# Substitutions in a nanobody against the YdaS antitoxin

The target is YdaS, the antitoxin of the YdaST toxin-antitoxin system from Phyllobacterium. The nanobody is modelled on a glutamate-rich helical stretch and the surface beside it.

Target sequence: MSYPVHDGKMNERFEAMIAGLETEGGMSIPKIAVKVGCSRQQIWRIASGKTKRPGYGIAVRIEKLHSQMVTKTRGLR

Starting nanobody: QVQLVESGGGLVQPGGSLRLSCAASGFNYDDFLVYWVRQAPGKGPEWLSHMLHSGKATKYTDSVKGRFTISRDNAKNTLYLQMNSLKPDDTAVYYCVARDLLSDGGDYWGQGTQVTVSS

A model of the two together, with the target as the first chain:
């Protein structure tokens, strides 16, 4: 028995995290880009589904930011 | 100039259904993320649902999962919210919100459409 992979496709996973940062976390793409340490255009390409896989460092920082701004904040409701 | 116009609200009995529309103009959807929020009397805004910009997945707040369905018609530049099994607690003004993907500017809000669920 396998578990379904939660948002498991790589490019959809990161697109979903950016959308959550925007709508649930209240962050703009320029602010996300500053926190992640990359260009606004790179975040926009991920947010719009045009970049399938961000580089490792960017991916790790997106995951960390999403955990801080979406999962932990939402979990404390 | 960015404009969002919600429609489809009204008075409905518990268990009923409504379909909300958000017609967008004055921007390219590639530049904005458009999503649904509601505000009940005396409460702050509550995020309800968004669709990924790619259209490949959707997300919902827990209180509406299984009852509400977001969808989008790109040809009409319109976002929809199908609301089934409505409850009195769903009574609120429903807004669509457009967040500019590339700026620190604020969100654009429609004027809202009233949904009232009452016996």
């Amino acid at each position: 028995m396998s578990y379904p992979v939660h948002d498991g496709k790589m490019n959809e996973r990161f697109e979903a995290m950016i959308a959550g940062l925007e709508t649930e976390g209240g962050m703009s793409i320029p602010k996300i880009a500053v926190k992640v340490g990359c260009s606004r255009q790179q975040i926009w390409r991920i947010a719009s589904g045009k970049t399938k896989r961000p580089g490792y460092g960017i991916a790790v920082r997106i995951e960390k930011l999403h955990s801080q701004m979406v999962t932990k904040t939402r979990g404390l409701r | 100039q960015v404009q969002l116009v919600e429609s489809g609200g009204g008075l409905v009995q518990p268990g009923g259904s409504l379909r909300l529309s958000c017609a967008a103009s004055g921007f390219n959807y590639d530049d904005f993320l458009v999503y649904w929020v509601r505000q009940a009397p005396g409460k702050g805004p509550e995020w309800l649902s968004h669709m990924l910009h790619s259209g490949k997945a959707t997300k919902y707040t827990d209180s509406v999962k299984g009852r509400f369905t977001i969808s989008r018609d790109n040809a009409k530049n319109t976002l929809y919210l199908q609301m089934n099994s409505l409850k009195p607690d769903d009574t609120a003004v429903y807004y669509c919100v457009a967040r500019d993907l590339l700026s620190d500017g604020g969100d654009y809000w429609g004027q809202g459409t009233q949904v009232t669920v009452s016996s």

All structures and outcomes here are computed predictions about the interface, and none has been confirmed by experiment. Each design alters the working design, the best nanobody so far, and is compared with it.

## L33S and D104G

What happens when binder L33 and D104 shrink to serine and glycine?

Predicted affinity is lower, so the starting nanobody remains the working design. L33 rests on target A19, E22 and T23, while D104 hydrogen-bonds to target S28. Smaller residues may give up these contacts, but the variant cannot be placed reliably.

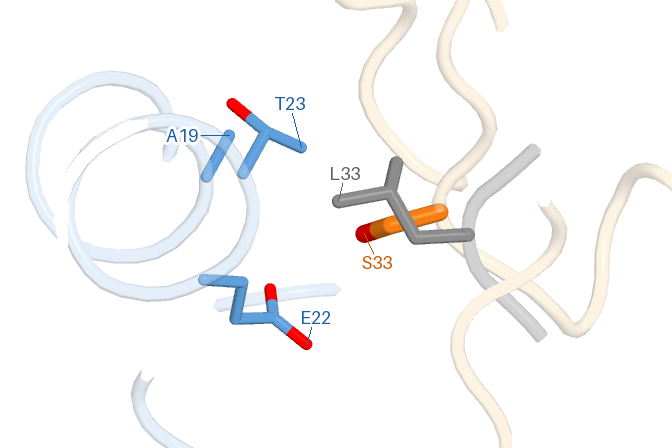
L33S overlaid on the earlier pose near target A19, E22 and T23, with the old side chain gray, the new orange and target residues blue. Throughout, dashed lines are the polar contacts of just the one model drawn; the text counts only contacts that most of the models share.

## K56Y and R99W

Can aromatic rings replace the binder's positive K56 and R99?

The pair is predicted to be very damaging and is dropped. K56 lies against target E12, and R99 against target E22. No dependable pose emerges, but removing positive charge beside glutamates plausibly weakens the attraction.

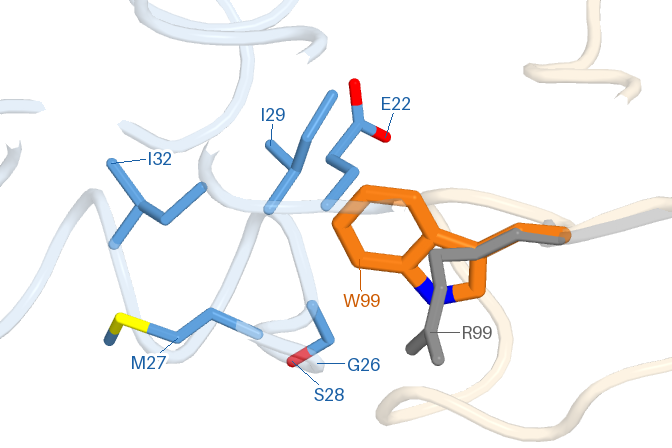
R99W overlaid on the earlier pose near target E22, G26 and M27.

## D30A and R99Y

How does tyrosine fare at binder position 99, with alanine at 30?

Predicted affinity is much lower, and neither is kept. The new pose is uncertain. Since D30 has no stable target contact, suspicion falls on losing the arginine beside target E22, though D30A could alter its own loop.

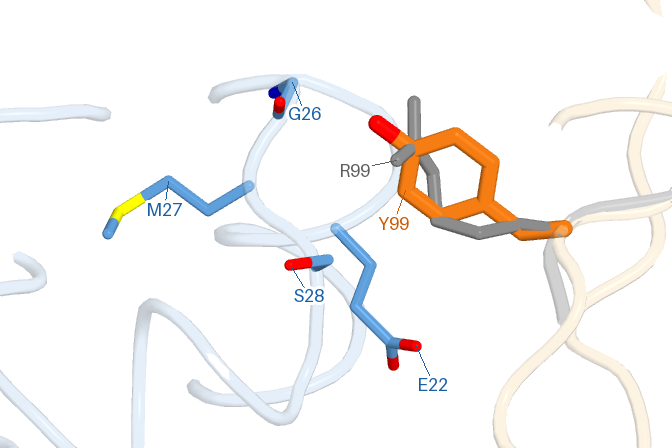
R99Y overlaid on the earlier pose near target E22, G26 and S28.

## S54N and L102M

What if binder S54 stays polar as asparagine and L102 stays nonpolar as methionine?

Together they are predicted to be severely damaging and are discarded. S54 hydrogen-bonds to target E15 through backbone and side chain, and L102 meets target W44. Asparagine may be too long for serine's bonding geometry, though no trustworthy pose confirms this.

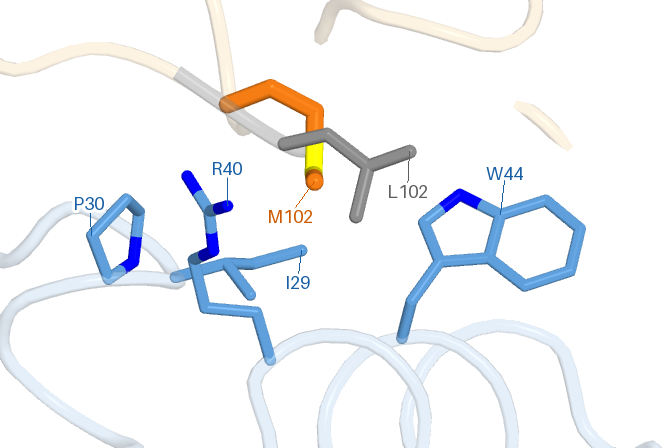
L102M beside target I29, P30 and W44.

## K59V and S103T

What follows from putting valine at binder position 59 and threonine at 103?

Predicted affinity is far lower, so the working design stands. K59 forms a salt bridge with target E24, while S103 only grazes target S28 and P30. Valine cannot form that bridge, but with the pose unresolved, the cause stays open.

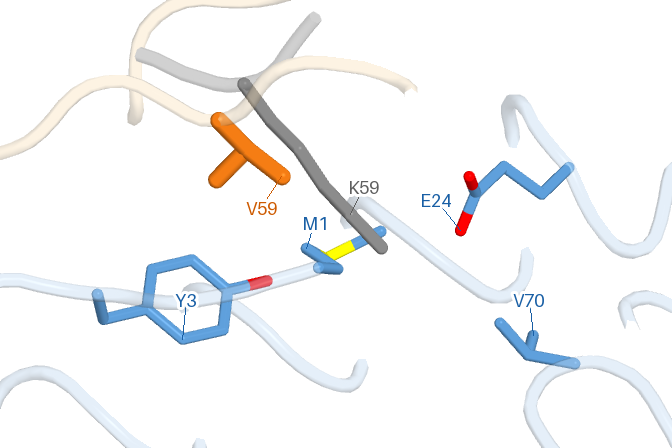
K59V beside target Y3 and E24.

## L33D and L52F

Can binder leucines 33 and 52 become aspartate and phenylalanine?

This design is set aside with much lower predicted affinity and no credible pose. Aspartate would bring negative charge near target E22, and phenylalanine might crowd target E15 and A16, where L52 sits. Either could be responsible.

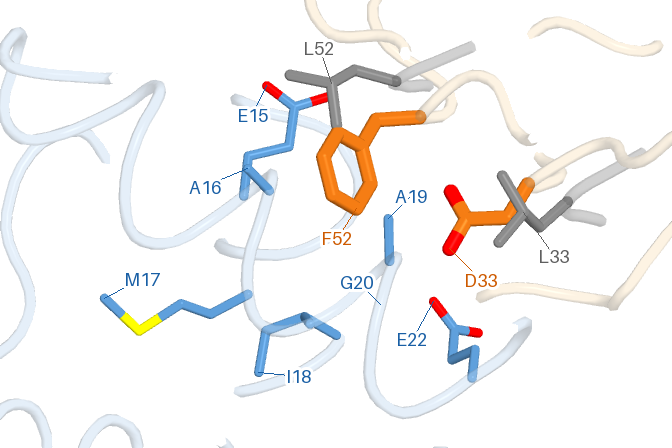
L52F and L33D overlaid on the earlier pose near target E15, A16, A19 and E22.

## L33M and L102F

Do other hydrophobic residues serve in place of binder L33 and L102?

These are predicted to be highly damaging and are not retained. The leucines cover target A19, E22 and T23, and target W44, respectively. Their replacements cannot be located with confidence, but shape may matter as well as hydrophobicity.

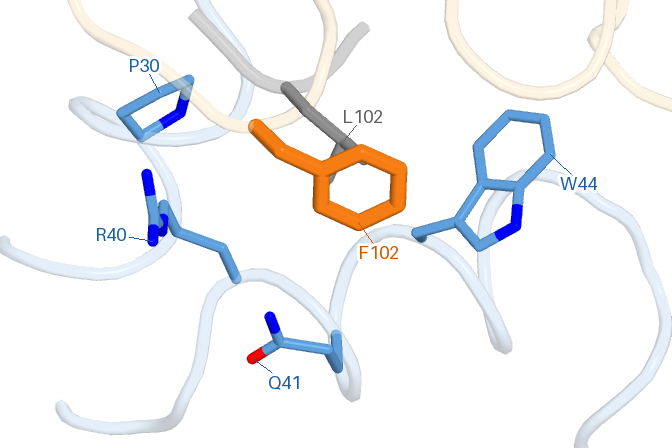
L102F beside target P30, R40 and W44.

## K56R and L101R

What do arginines do at binder positions 56 and 101?

They are predicted to be tolerated, with about the same affinity, so the working design is unchanged. R56 adds a salt bridge to the existing contact with target E12. R101 keeps leucine's contact with target I29, trades target W44 for A47, and bridges to target E22. New salt bridges need not bring a net gain, perhaps because charged groups must shed water to pair.

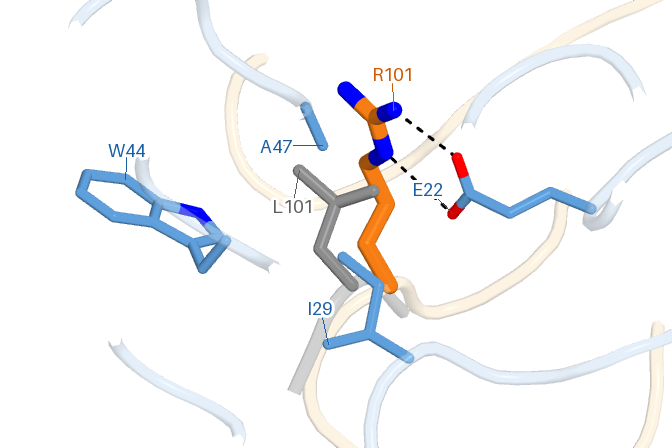
L101R beside target E22, I29, W44 and A47.

## L101V and L102P

How does the binder's CDR3 loop respond to valine and proline?

Predicted affinity is much lower, and both leucines stay. L101 touches target I29, and both touch target W44. The variant has no settled pose, but valine's shorter reach or proline's constraint on the backbone could disturb the loop's fit.

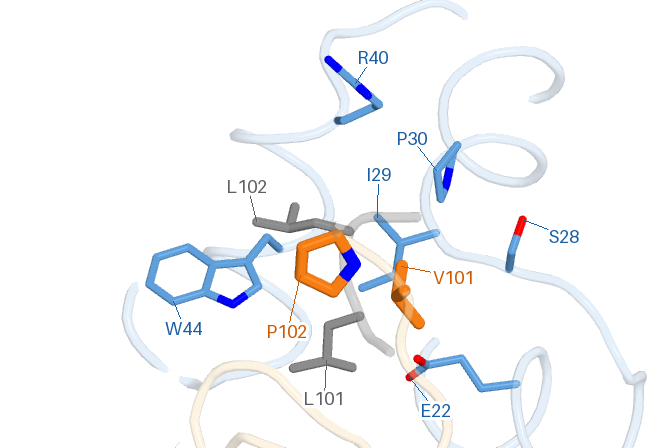
L101V and L102P overlaid on the earlier pose near target I29 and W44.

## S54N and D104T

Can asparagine and threonine stand in for binder S54 and D104?

The exchange is predicted to be very damaging and is rejected. S54 hydrogen-bonds to target E15, and D104 to target S28. The replacements are also polar but may present their bonding groups poorly; their placement is uncertain.

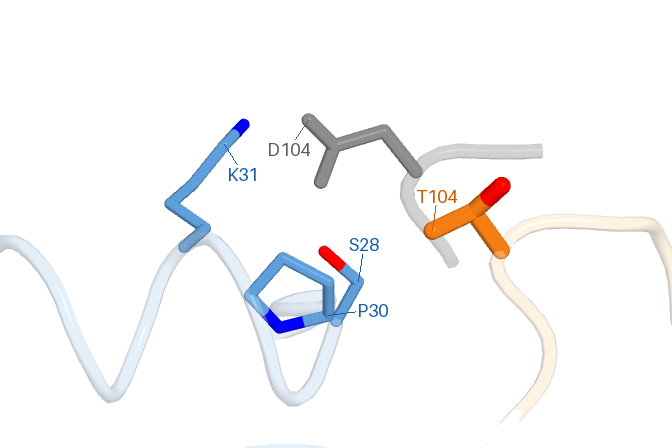
D104T beside target S28, P30 and K31.

## L52G and R99I

What results from glycine at binder position 52 and isoleucine at 99?

Far lower predicted affinity rules this design out. Glycine removes the side chain lying on target E15 and A16, and isoleucine removes the charge beside target E22. Both losses could matter, though no reliable pose is available.

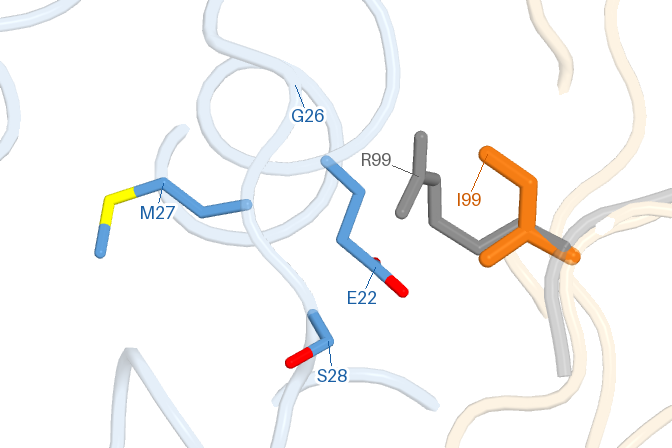
R99I overlaid on the earlier pose near target E22, G26 and M27.

## H53I and K59V

Do branched nonpolar residues suit binder positions 53 and 59?

This pair is predicted to be damaging and is left behind. H53 touches target S48 and bonds through its backbone to target E15, while K59 pairs with target E24. The variant's contacts are unresolved, so neither substitution can be singled out.

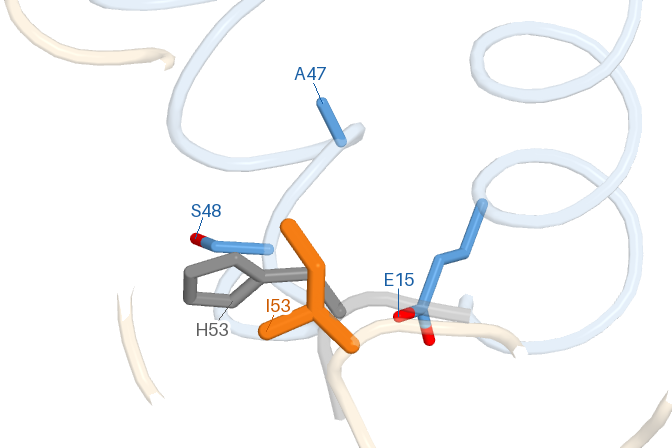
H53I beside target E15, A47 and S48.

## L33N and D104K

What if binder L33 turns polar and D104 reverses its charge?

Predicted affinity is far lower, and the working design holds. No convincing pose is found. Asparagine may cover target A19 and T23 less well than leucine, and lysine may forfeit aspartate's hydrogen bond to target S28.

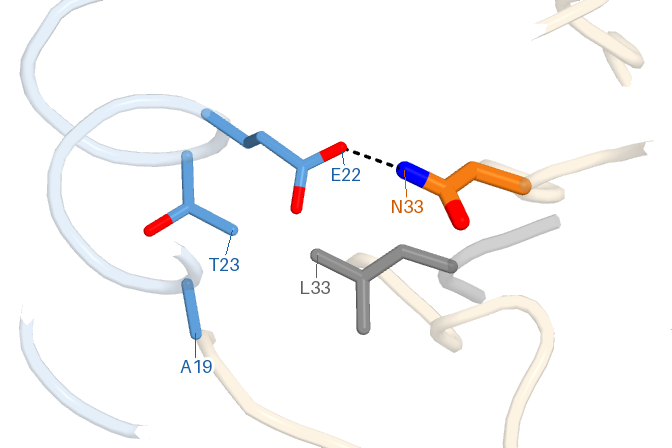
L33N beside target A19, E22 and T23.

## H53A and L101R

How does arginine at binder position 101 fare alongside alanine at 53?

The combination is predicted to be advantageous and becomes the working design. A53 gives up histidine's contacts and merely brushes target E15 and A47. R101 leaves target W44, stays on I29, forms a salt bridge with E22 and hydrogen-bonds to the backbone of A47.

L101R gave no net gain with K56R, so its partner seems to matter. Alanine may leave arginine more room near target A47, but neither substitution is tested alone.

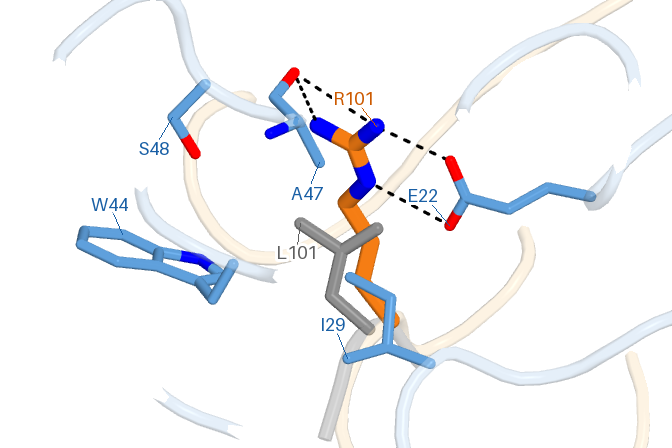
L101R beside target E22, I29, A47 and S48.

## R99L and D104H

Can leucine and histidine replace the binder's charged R99 and D104?

Predicted affinity is much lower, so neither carries forward. R99 hydrogen-bonds to the backbone of target E22, which a leucine side chain cannot do, and D104 bonds to target S28. Losing these may loosen CDR3, though the new pose is undetermined.

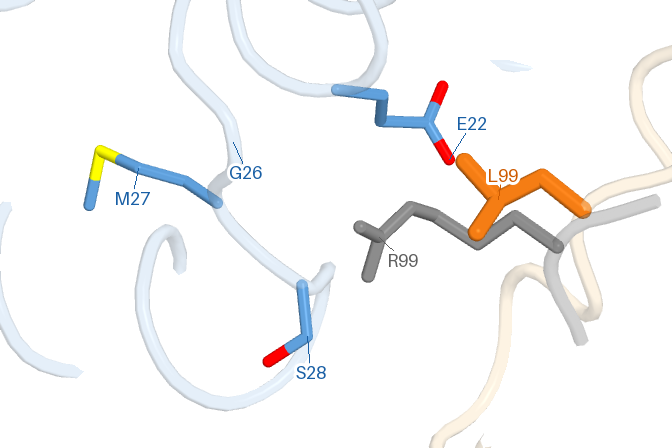
R99L beside target E22, G26 and M27.

## A57R and R101Y

What if the binder gains arginine at 57 and exchanges R101 for tyrosine?

The swap is predicted to be damaging and is not adopted. R57 bridges to target E12, where alanine had no steady contact, but binder L52 loses its contact with E12. Y101 lies on target I29 and W44 without arginine's bonds to target E22 and A47. Those bonds may be worth more than the new bridge.

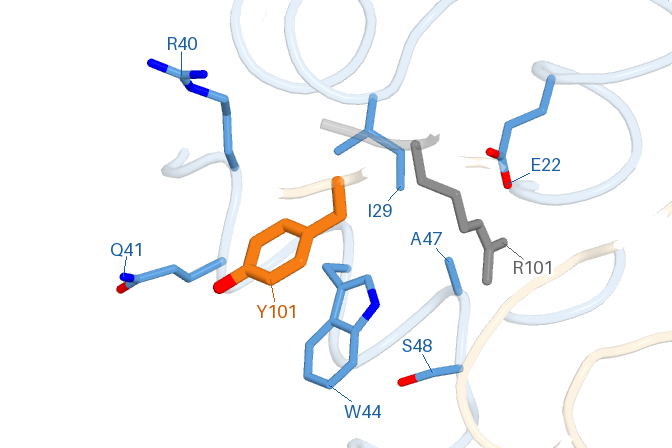
R101Y beside target E22, I29, W44 and A47.

## K59L and R101N

What comes of making binder positions 59 and 101 neutral?

This design has far lower predicted affinity and is dropped. The substitutions remove the charges that pair with target E24 and E22. Asparagine is probably too short to span target E22 and A47 as R101 does, but without a firm pose, leucine's share is unknown.

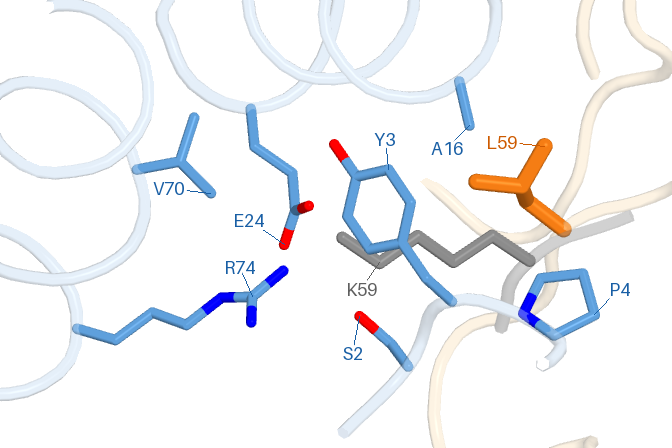
K59L beside target Y3, E24 and R74.

## L52V and K59I

How do valine at binder position 52 and isoleucine at 59 perform?

Predicted affinity is higher, and both enter the working design. V52 keeps target E15 and A16 but releases E12. I59 loses the salt bridge to target E24, retains target Y3 and gains A16. Elsewhere, binder A57 and R99 gain contacts with target E12 and G26, while binder L102 and D104 leave target W44 and P30.

Nonpolar packing and the removal of lysine's charge near target R74 may outweigh the lost bridge. Yet valine and leucine at 59 appeared in losing pairs, so exact shape or the accompanying substitutions probably matter.

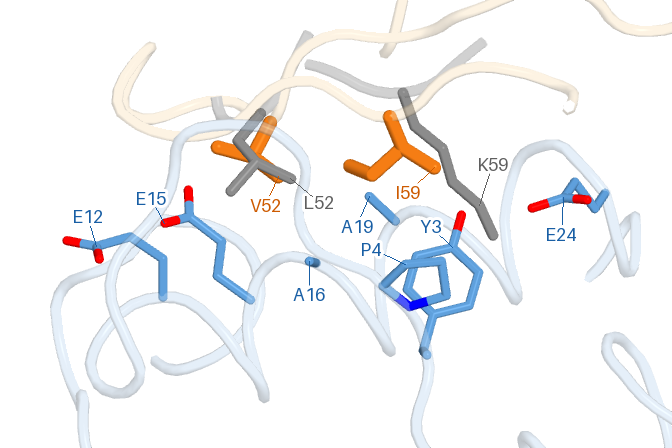
L52V and K59I beside target Y3, E15, A16 and E24.

## L102D and S103V

What happens with aspartate at binder position 102 and valine at 103?

The pair is predicted to be advantageous and is carried forward. L102 rested on target I29, whereas D102 only skims target S28 and P30. V103, like serine, hardly reaches target S28. Binder Y35 gains a hydrogen bond to the backbone of target T23, which suggests an indirect effect; the local contacts do not explain the gain.

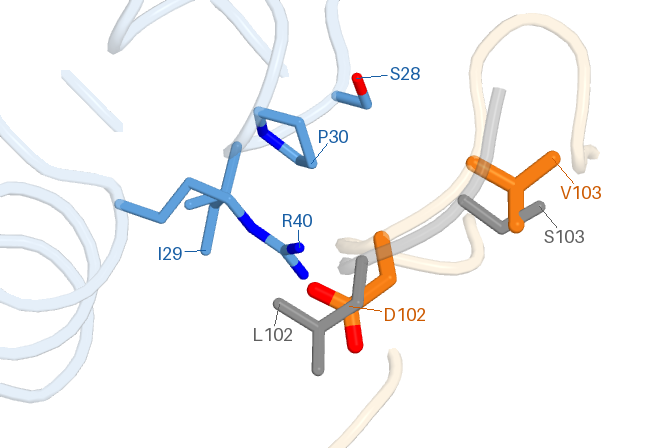
L102D and S103V beside target S28, I29 and P30.

## The final design and what the target favors

The best design carries L52V, H53A, K59I, L101R, L102D and S103V. Its predicted affinity is far higher than the starting nanobody's, and its interface is modelled with moderate confidence.

Final nanobody: QVQLVESGGGLVQPGGSLRLSCAASGFNYDDFLVYWVRQAPGKGPEWLSHMVASGKATIYTDSVKGRFTISRDNAKNTLYLQMNSLKPDDTAVYYCVARDRDVDGGDYWGQGTQVTVSS

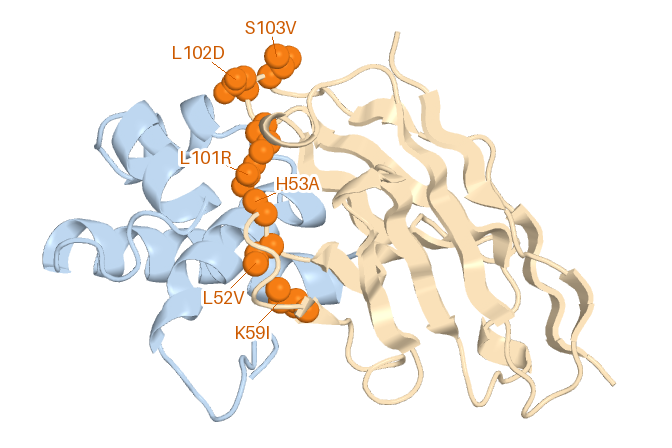
The final complex, with the target pale blue, the binder pale orange and side chains that differ from the start as orange spheres.

The predictions favor compact nonpolar side chains along the target's helix: binder L33 on target A19 and T23, V52 on target E15 and A16, and I59 on target Y3 and A16. Binder Y35 and H50 hydrogen-bond to target T23, W47 covers target E24, and the small polar S54 bonds to target E15.

In CDR3, they favor long, positive hydrogen-bond donors. R99 engages the backbone of target E22, G26 and M27, while R101 reaches the charge of target E22 and the backbone of A47. Binder D104 bonds to target S28. Positions 53, 102 and 103 appear to need little direct contact, and target W44 can be left uncovered.

The predictions argue against replacing binder L33, S54, R99 or D104, against glycine or phenylalanine at 52, and against trading R101 for tyrosine or asparagine. Because every substitution came in a pair, each of these preferences remains an inference.